# Fitting a nanobody to an AlpA family phage regulatory protein

A methionine on a helix of the target, a bacterial AlpA family phage regulatory protein, sat among aromatic side chains of the starting nanobody. Every structure and every change in binding described here was computed, not measured.

Target sequence: MKQHQAPIPVHGLLRLPQVLSMILISKSAWWEGCRTGRYPKPVKLGPRTTVWRAEDIAAFIENLGRQGENHE

Starting nanobody: EVQLVESGGGVVQPGGSLRLSCAASGFTLSDYTMYWYRQAAGIERELIASIYKSGRRQYVDSVKGRFTISRDNSENTMYLQMNSLRAEDTGLYYCARLPFIYGRGVIIDFYWGQGTLVTVSS

Here is the predicted structure of the unmutated complex.
């Protein structure tokens, strides 16, 4: 059996690797979008700990899919 | 019960083509964002393609123009057409469903198949 599970986040908080595993956006583009307000704002839990609310990421992914009707 | 079964892997020459299949059961595939990942030996699993509920598709740069994600809703099956295959495409290929349960106590639990092996060698 080869089932895999991602680590379970505490209270619906996701670290950067978890977020990037669910979107096709580069690490640098993600940070730039967060900085400019295009992408969900992170939450700082401490000086070295930045996370995102899972619900904000879920809403972002759903919104990305709706906005993503391509001309292709 | 949610199940995903990958198939279609094999051994091909560089420049060759393969079509992978991901047969879904226990849910309607078109109601979810679906993904293809791959994993080469000793490397972390890489997201390579996504297809949204709307049908919008996205790819990692290394496969753009060579791979096409698609789905057949009447068969409840997702596909990955892989053309112009290269040695670096060798690995286990997994399909996955985004399993977000948001709200209090969110659990991120990807539903994965066993994977299908793609070997690109001369």
């Amino acid at each position: 059996m080869k089932q895999h599970q991602a680590p379970i986040p505490v209270h619906g908080l996701l670290r950067l690797p978890q977020v990037l595993s669910m979107i096709l956006i580069s690490k640098s583009a993600w940070w730039e979008g967060c900085r400019t307000g295009r992408y969900p704002k992170p939450v700082k839990l401490g000086p070295r700990t930045t996370v995102w609310r899972a619900e904000d990421i879920a809403a972002f992914i759903e919104n990305l899919g709706r906005q993503g009707e391509n001309h292709e | 019960e949610v199940q995903l079964v990958e198939s279609g892997g094999g051994v091909v020459q560089p420049g060759g083509s393969l079509r992978l299949s991901c047969a879904a059961s226990g849910f309607t595939l078109s109601d979810y964002t679906m993904y293809w990942y791959r994993q080469a030996a000793g490397i972390e699993r890489e997201l390579i393609a996504s297809i949204y509920k709307s049908g919008r598709r996205q790819y990692v740069d290394s496969v753009k123009g060579r791979f096409t994600i698609s789905r057949d809703n009447s068969e409840n099956t997702m596909y990955l057409q892989m053309n112009s295959l290269r040695a670096e495409d060798t690995g286990l290929y997994y399909c996955a469903r985004l399993p977000f349960i948001y709200g209090r106590g969110v659990i991120i639990d990807f539903y994965w198949g066993q994977g299908t092996l793609v070997t690109v060698s001369s």

Residues are numbered sequentially along each chain, without an antibody numbering scheme. All replacements were in the nanobody, and each design was built on the best design so far.

## S50R + L98V

Ser50 in CDR2 grazed the target's Leu24, while Leu98 in CDR3 rested on target Ile61. Changing them to arginine and valine reduced predicted binding. No reliable pose emerged. A long, charged side chain may suit the greasy Leu24 region poorly, or valine may have fallen short of Ile61.

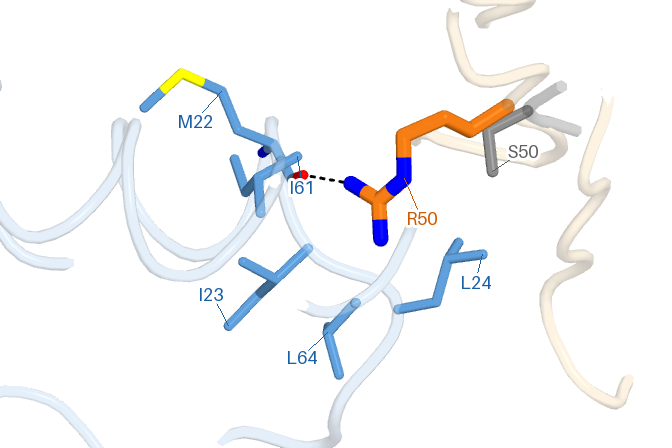
S50R near target Met22, Leu24 and Leu64, with the old side chain gray, the new one orange and target residues blue. Here and below, any dashes link polar atoms that lie close in one sampled model; the text goes by what most predictions agree on, which may be fewer bonds.

## S50W + I108L

Ser50, at the edge of target Leu24, became tryptophan, and CDR3's Ile108, which lay against target Leu14, became leucine. The result was a predicted loss, and the nanobody could not be placed with confidence. Crowding by the large ring or the shifted branch at position 108 could have been responsible.

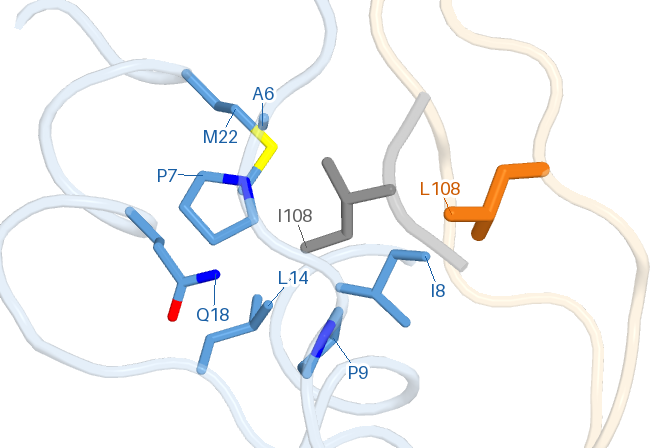
I108L laid onto the earlier design's pose, near target Pro9, Leu14 and Met22.

## T33I

Thr33 in CDR1, which only brushed target Ile61, was replaced with isoleucine. Predicted binding was essentially unchanged, and the starting design stayed. Though more hydrophobic, isoleucine made the same marginal contact. Elsewhere, the nanobody's Val106 picked up target Ala58.

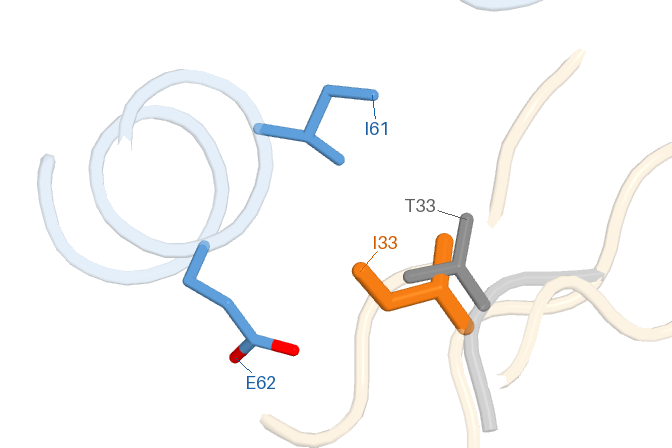
T33I beside target Ile61 and Glu62.

## F110P

CDR3's Phe110 leaned on target Met22. Proline in its place left predicted binding about the same and was not kept. It skimmed target Pro7, while the nanobody's Trp112 gained a backbone hydrogen bond to target His4, perhaps offsetting the missing ring.

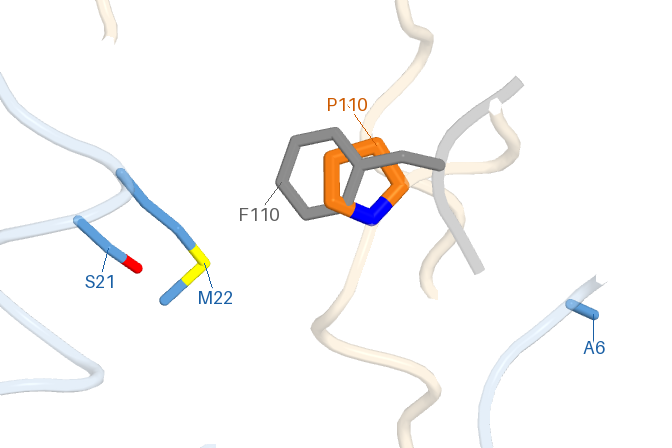
F110P with target Ala6, Ser21 and Met22.

## I108W

Ile108, in contact with target Leu14, was enlarged to tryptophan. Predicted binding held level, so isoleucine remained. The ring reached target Val10, Leu14, Met22 and Ala54, which suggests that there was room here but that covering more surface was not enough.

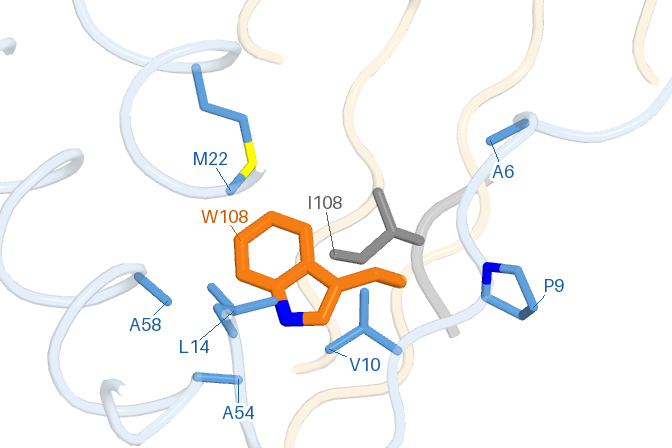
I108W among target Val10, Leu14, Met22 and Ala54.

## T33I + R56G + Q58E

Thr33, at the fringe of target Ile61, again became isoleucine. In CDR2, glycine replaced Arg56, which lay against target Gly68, and glutamate replaced Gln58, which grazed target Leu24 and Leu64. Predicted binding improved, making this the best design so far.

Ile33 now settled against Ile61, Gly56 had no lasting contact, and Glu58 brushed Leu24. The nanobody's Phe110 lost its contact with target Met22. Since T33I alone had been neutral, the CDR2 replacements probably mattered, perhaps through flexibility or reduced positive charge, but neither was tested separately.

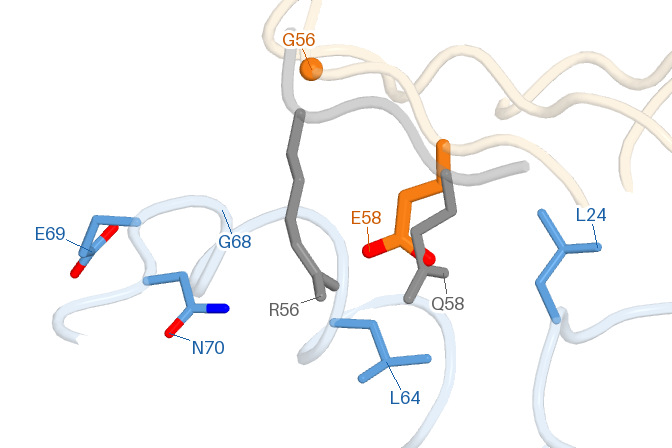
R56G and Q58E near target Leu24, Leu64 and Gly68.

## S54N + E58Q + I108L

CDR2's Ser54, hydrogen-bonded to the backbone of target Gly65, became asparagine. Glu58, just touching target Leu24, reverted to glutamine, and Ile108, against target Leu14 and Ala54, became leucine. Together they brought a predicted loss, with no dependable pose. I108L had now appeared in two losses, which made it a suspect without isolating it.

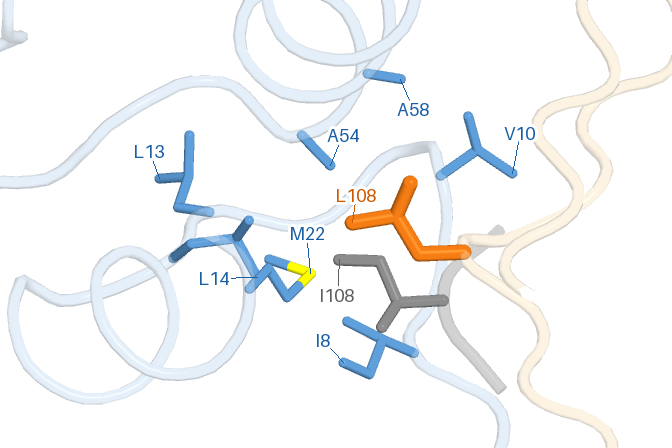
I108L with target Val10, Leu14, Met22 and Ala54.

## I33L + E58V + F100I

Ile33 rested on target Ile61, Glu58 skimmed target Leu24, and CDR3's Phe100 covered target Leu14, Met22, Ile57 and Ala58. Replacing them with leucine, valine and isoleucine, respectively, sharply reduced predicted binding. The complex was too uncertain to interpret. Removing a broad ring from that hydrophobic patch was one plausible cause.

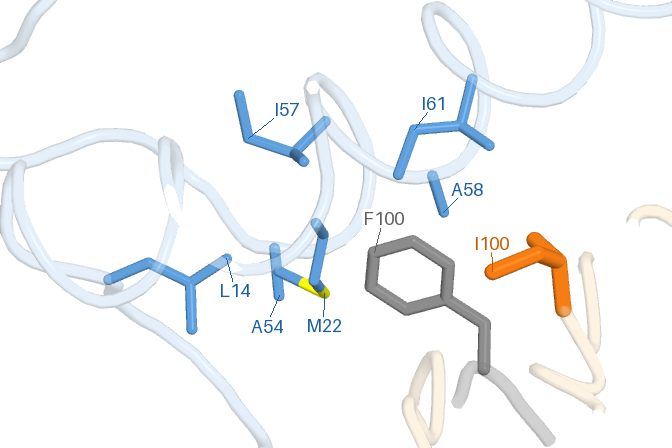
F100I facing target Leu14, Met22, Ile57 and Ala58.

## F100L

Here Phe100, spanning the same target patch, became leucine with no other change. The predicted loss was large, and no trustworthy pose remained. Leucine is hydrophobic too, so this arrangement of the interface apparently depended on the ring's reach or flat shape.

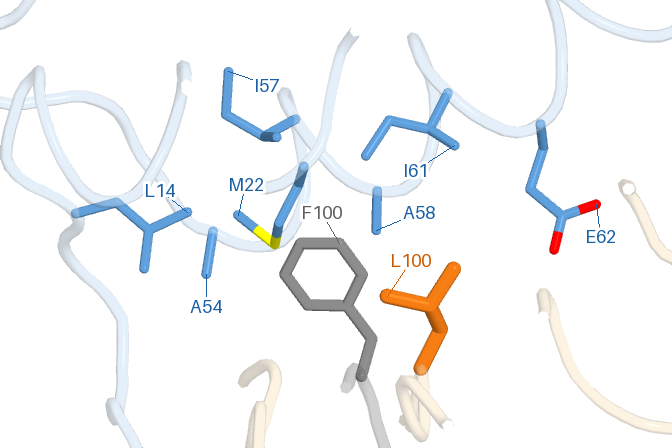
F100L with target Leu14, Met22, Ile57 and Ile61.

## Y35F

Tyr35 in CDR1 pressed against target Met22 and hydrogen-bonded to its backbone. Phenylalanine, which lacks only the hydroxyl, greatly reduced predicted binding. The nanobody's placement became uncertain, suggesting that the hydrogen bond had helped anchor this pose. Such bonds are directional and can set an orientation that greasy contacts leave loose.

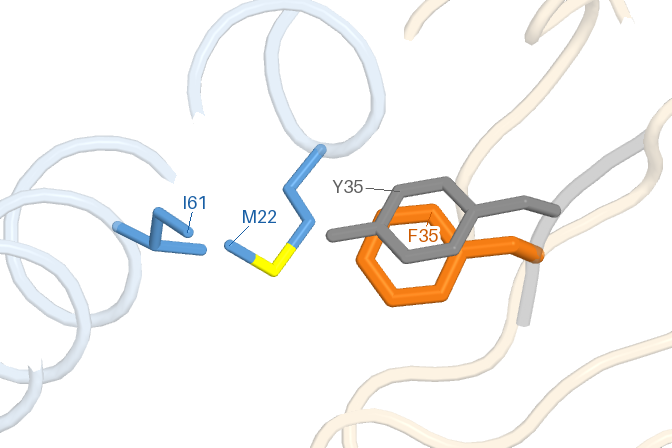
Y35F beside target Met22 and Ile61.

## P99L

Pro99 in CDR3, which sat against target Met22, became leucine. This gave a predicted gain and was carried forward.

Leu99 itself made no persistent target contact, but the pose shifted. The nanobody's Phe100 left target Leu14 and Met22 and gained Glu62. Its Ile108 reached target Met22, its Glu58 settled on target Leu24, and its Tyr37 lost packing against target Ser21. Proline restricts the backbone, so removing it may have let CDR3 seat differently.

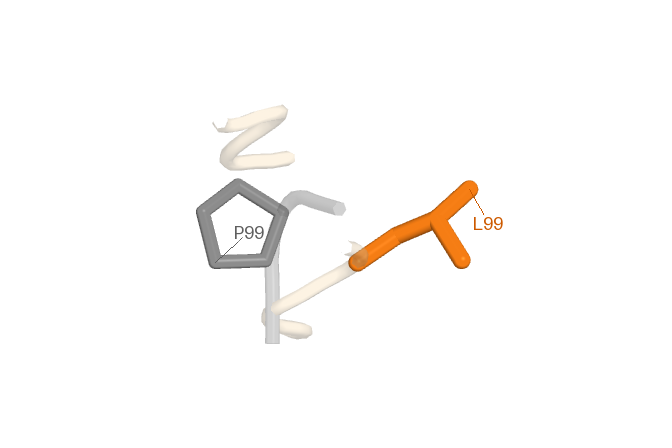
P99L with the old binder laid onto the new pose and no target residue close enough to draw.

## R57T + F100I + F110K

CDR2's Arg57, which had no stable target contact, became threonine. Phe100, now on target Ala58, Ile61 and Glu62, became isoleucine, and Phe110, back against target Met22, became lysine. Predicted binding was reduced.

In a shifted pose, Thr57 still lacked a partner, Ile100 kept Ala58 and Glu62 but missed Ile61, and Lys110 only grazed Met22. Thinner hydrophobic packing was a likely cause, though no single replacement could be blamed.

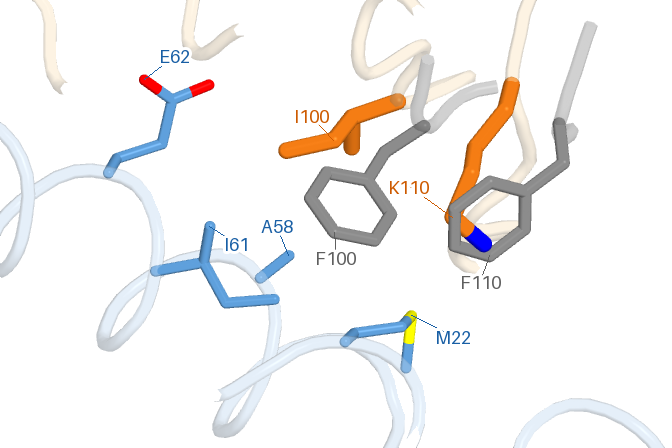
F100I and F110K near target Met22, Ala58, Ile61 and Glu62.

## V106F

CDR3's Val106 lay along a target helix, touching Ala54, Glu55 and Ala58. Enlarging it to phenylalanine produced a predicted loss. The ring met the same residues, while the nanobody's Phe100 lost target Ile61. The extra bulk may have nudged the loop away from the helix.

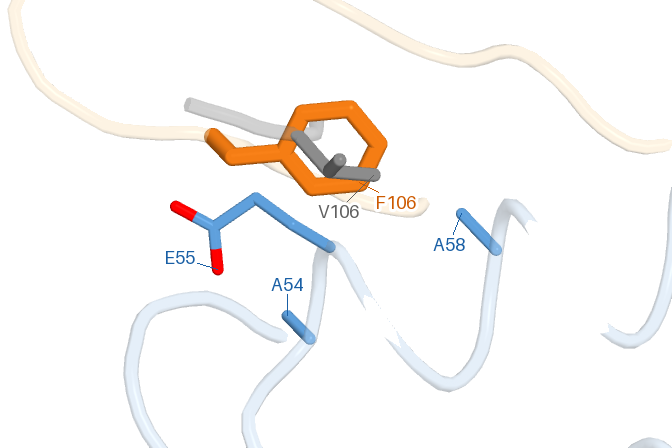
V106F by target Ala54, Glu55 and Ala58, with the old binder laid onto the new pose.

## F100L, with Leu99 in place

Phe100, contacting target Ala58, Ile61 and Glu62, was again replaced with leucine. This time predicted binding improved, and the design became the best so far.

Leu100 kept Ala58 and Glu62, the pose moved, and the nanobody's Tyr35 lost its hydrogen bond to target Met22. These contacts do not explain the gain. The ring had, however, already left Leu14 and Met22 after P99L, which may be why a previously costly replacement was now tolerated.

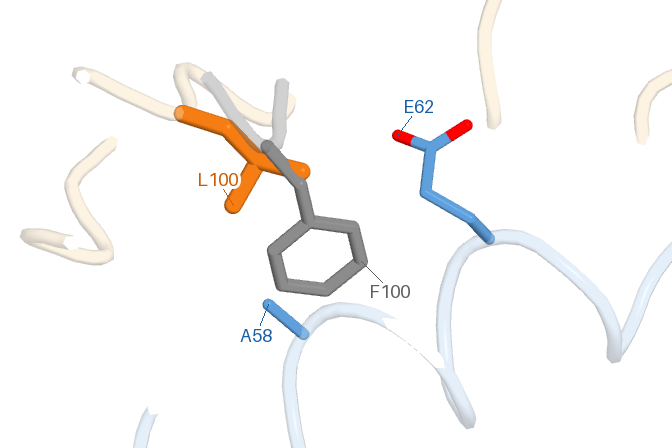
F100L by target Ala58 and Glu62, with the old binder laid onto the new pose.

## D31S

Asp31 in CDR1 had no regular partner on the target. With serine there, predicted binding was about unchanged, and aspartate was retained. Serine found no partner either, so the lost charge was probably too remote to matter.

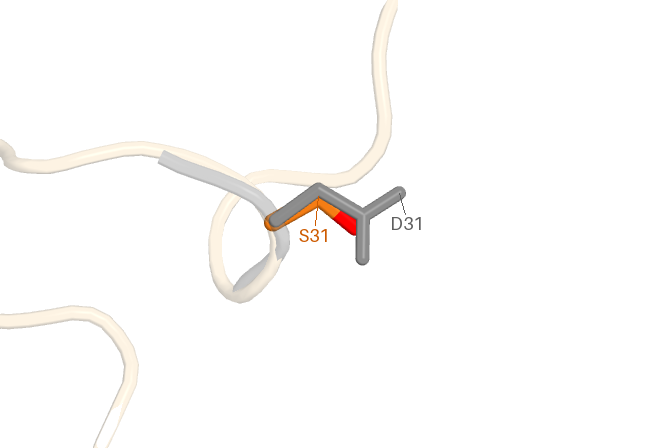
D31S, with no target residue near enough to draw.

## I33T + S54H

Ile33, resting on target Ile61, reverted to threonine. Ser54, by now only brushing target Gly65, Gly68 and Glu69, became histidine. The pair yielded a predicted gain and was kept.

His54 lay against target Arg66, Gln67 and Glu69, while Thr33 skimmed Gly65. The nanobody's Lys53 traded its salt bridge with target Glu62 for contact with Arg66, and its framework residues Gln39 and Leu92 reached target His4. Histidine's greater reach around the helix end may have helped, but the two replacements were not separated.

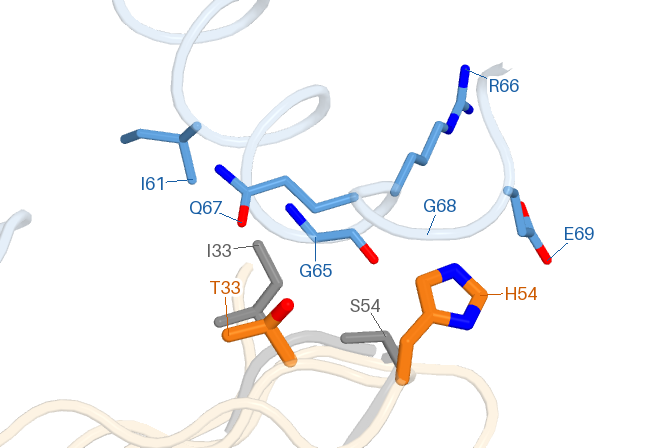
S54H and I33T near target Ile61, Gly65, Arg66, Gln67 and Glu69.

## I108A

Ile108 now nestled among target Val10, Met22, Ala54, Ile57 and Ala58, and its backbone hydrogen-bonded to that of Val10. Trimming it to alanine caused a large predicted loss and left no credible pose. Alanine can form the same backbone bond, so the missing hydrophobic bulk was the likely cause.

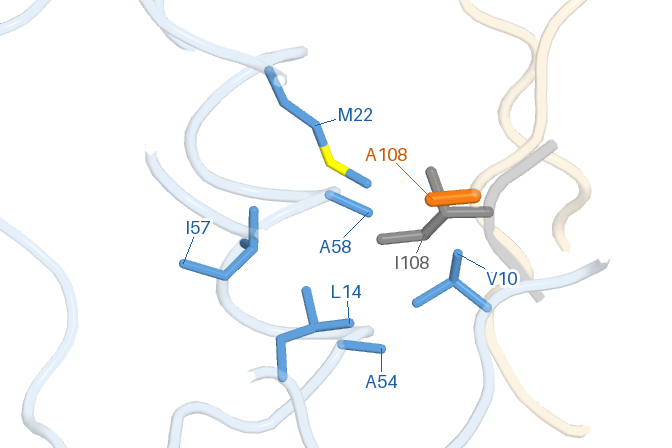
I108A among target Val10, Met22, Ala54, Ile57 and Ala58.

## The final design: S54H + R56G + Q58E + P99L + F100L

The best design overall came from the I33T + S54H step, which restored the original Thr33. Its predicted binding was far better than the starting nanobody's, and its interface was modelled with moderate confidence.

Final nanobody: EVQLVESGGGVVQPGGSLRLSCAASGFTLSDYTMYWYRQAAGIERELIASIYKHGGREYVDSVKGRFTISRDNSENTMYLQMNSLRAEDTGLYYCARLLLIYGRGVIIDFYWGQGTLVTVSS

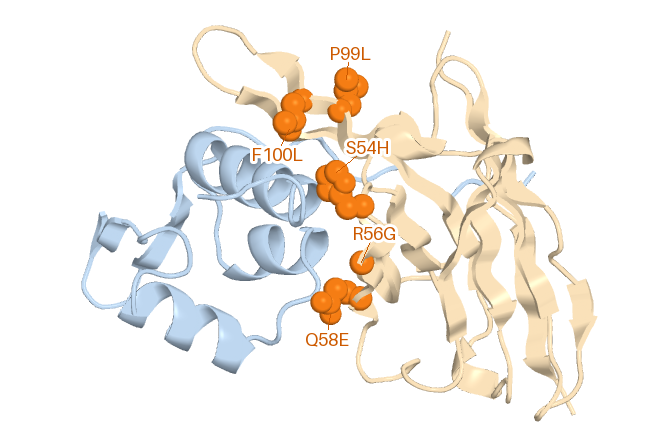
The whole final complex, with the target pale blue, the nanobody pale orange and side chains that differ from the start as orange spheres.

## What this target wants from a binder

The predictions favored hydrophobic cover over target Met22 and the helix face bearing Ala54, Ile57, Ala58 and Ile61. Nanobody position 108 needed a substantial nonpolar side chain: isoleucine served, tryptophan was tolerated in the starting design, and alanine was costly later. Compact valine suited position 106 better than phenylalanine. The nanobody's Leu47, Leu98 and Phe110 completed the final patch, although the Phe110 ring had been dispensable at the start.

At the polar rim, the favored design placed His54 against target Arg66, Gln67 and Glu69, and carried Gly56 and Glu58, all introduced in combinations. Its Tyr37, Arg45 and Ile108 hydrogen-bonded to the target backbone, and its Tyr102 to target Glu62.

Other preferences depended on the pose. With proline at nanobody position 99, the predictions strongly favored keeping the Phe100 ring and the Tyr35 hydroxyl. With leucine there, they preferred Leu100. They argued against shrinking position 108 or enlarging position 106 and, less firmly because other replacements came along, against bulky residues at 50, isoleucine at 100 and leucine at 108.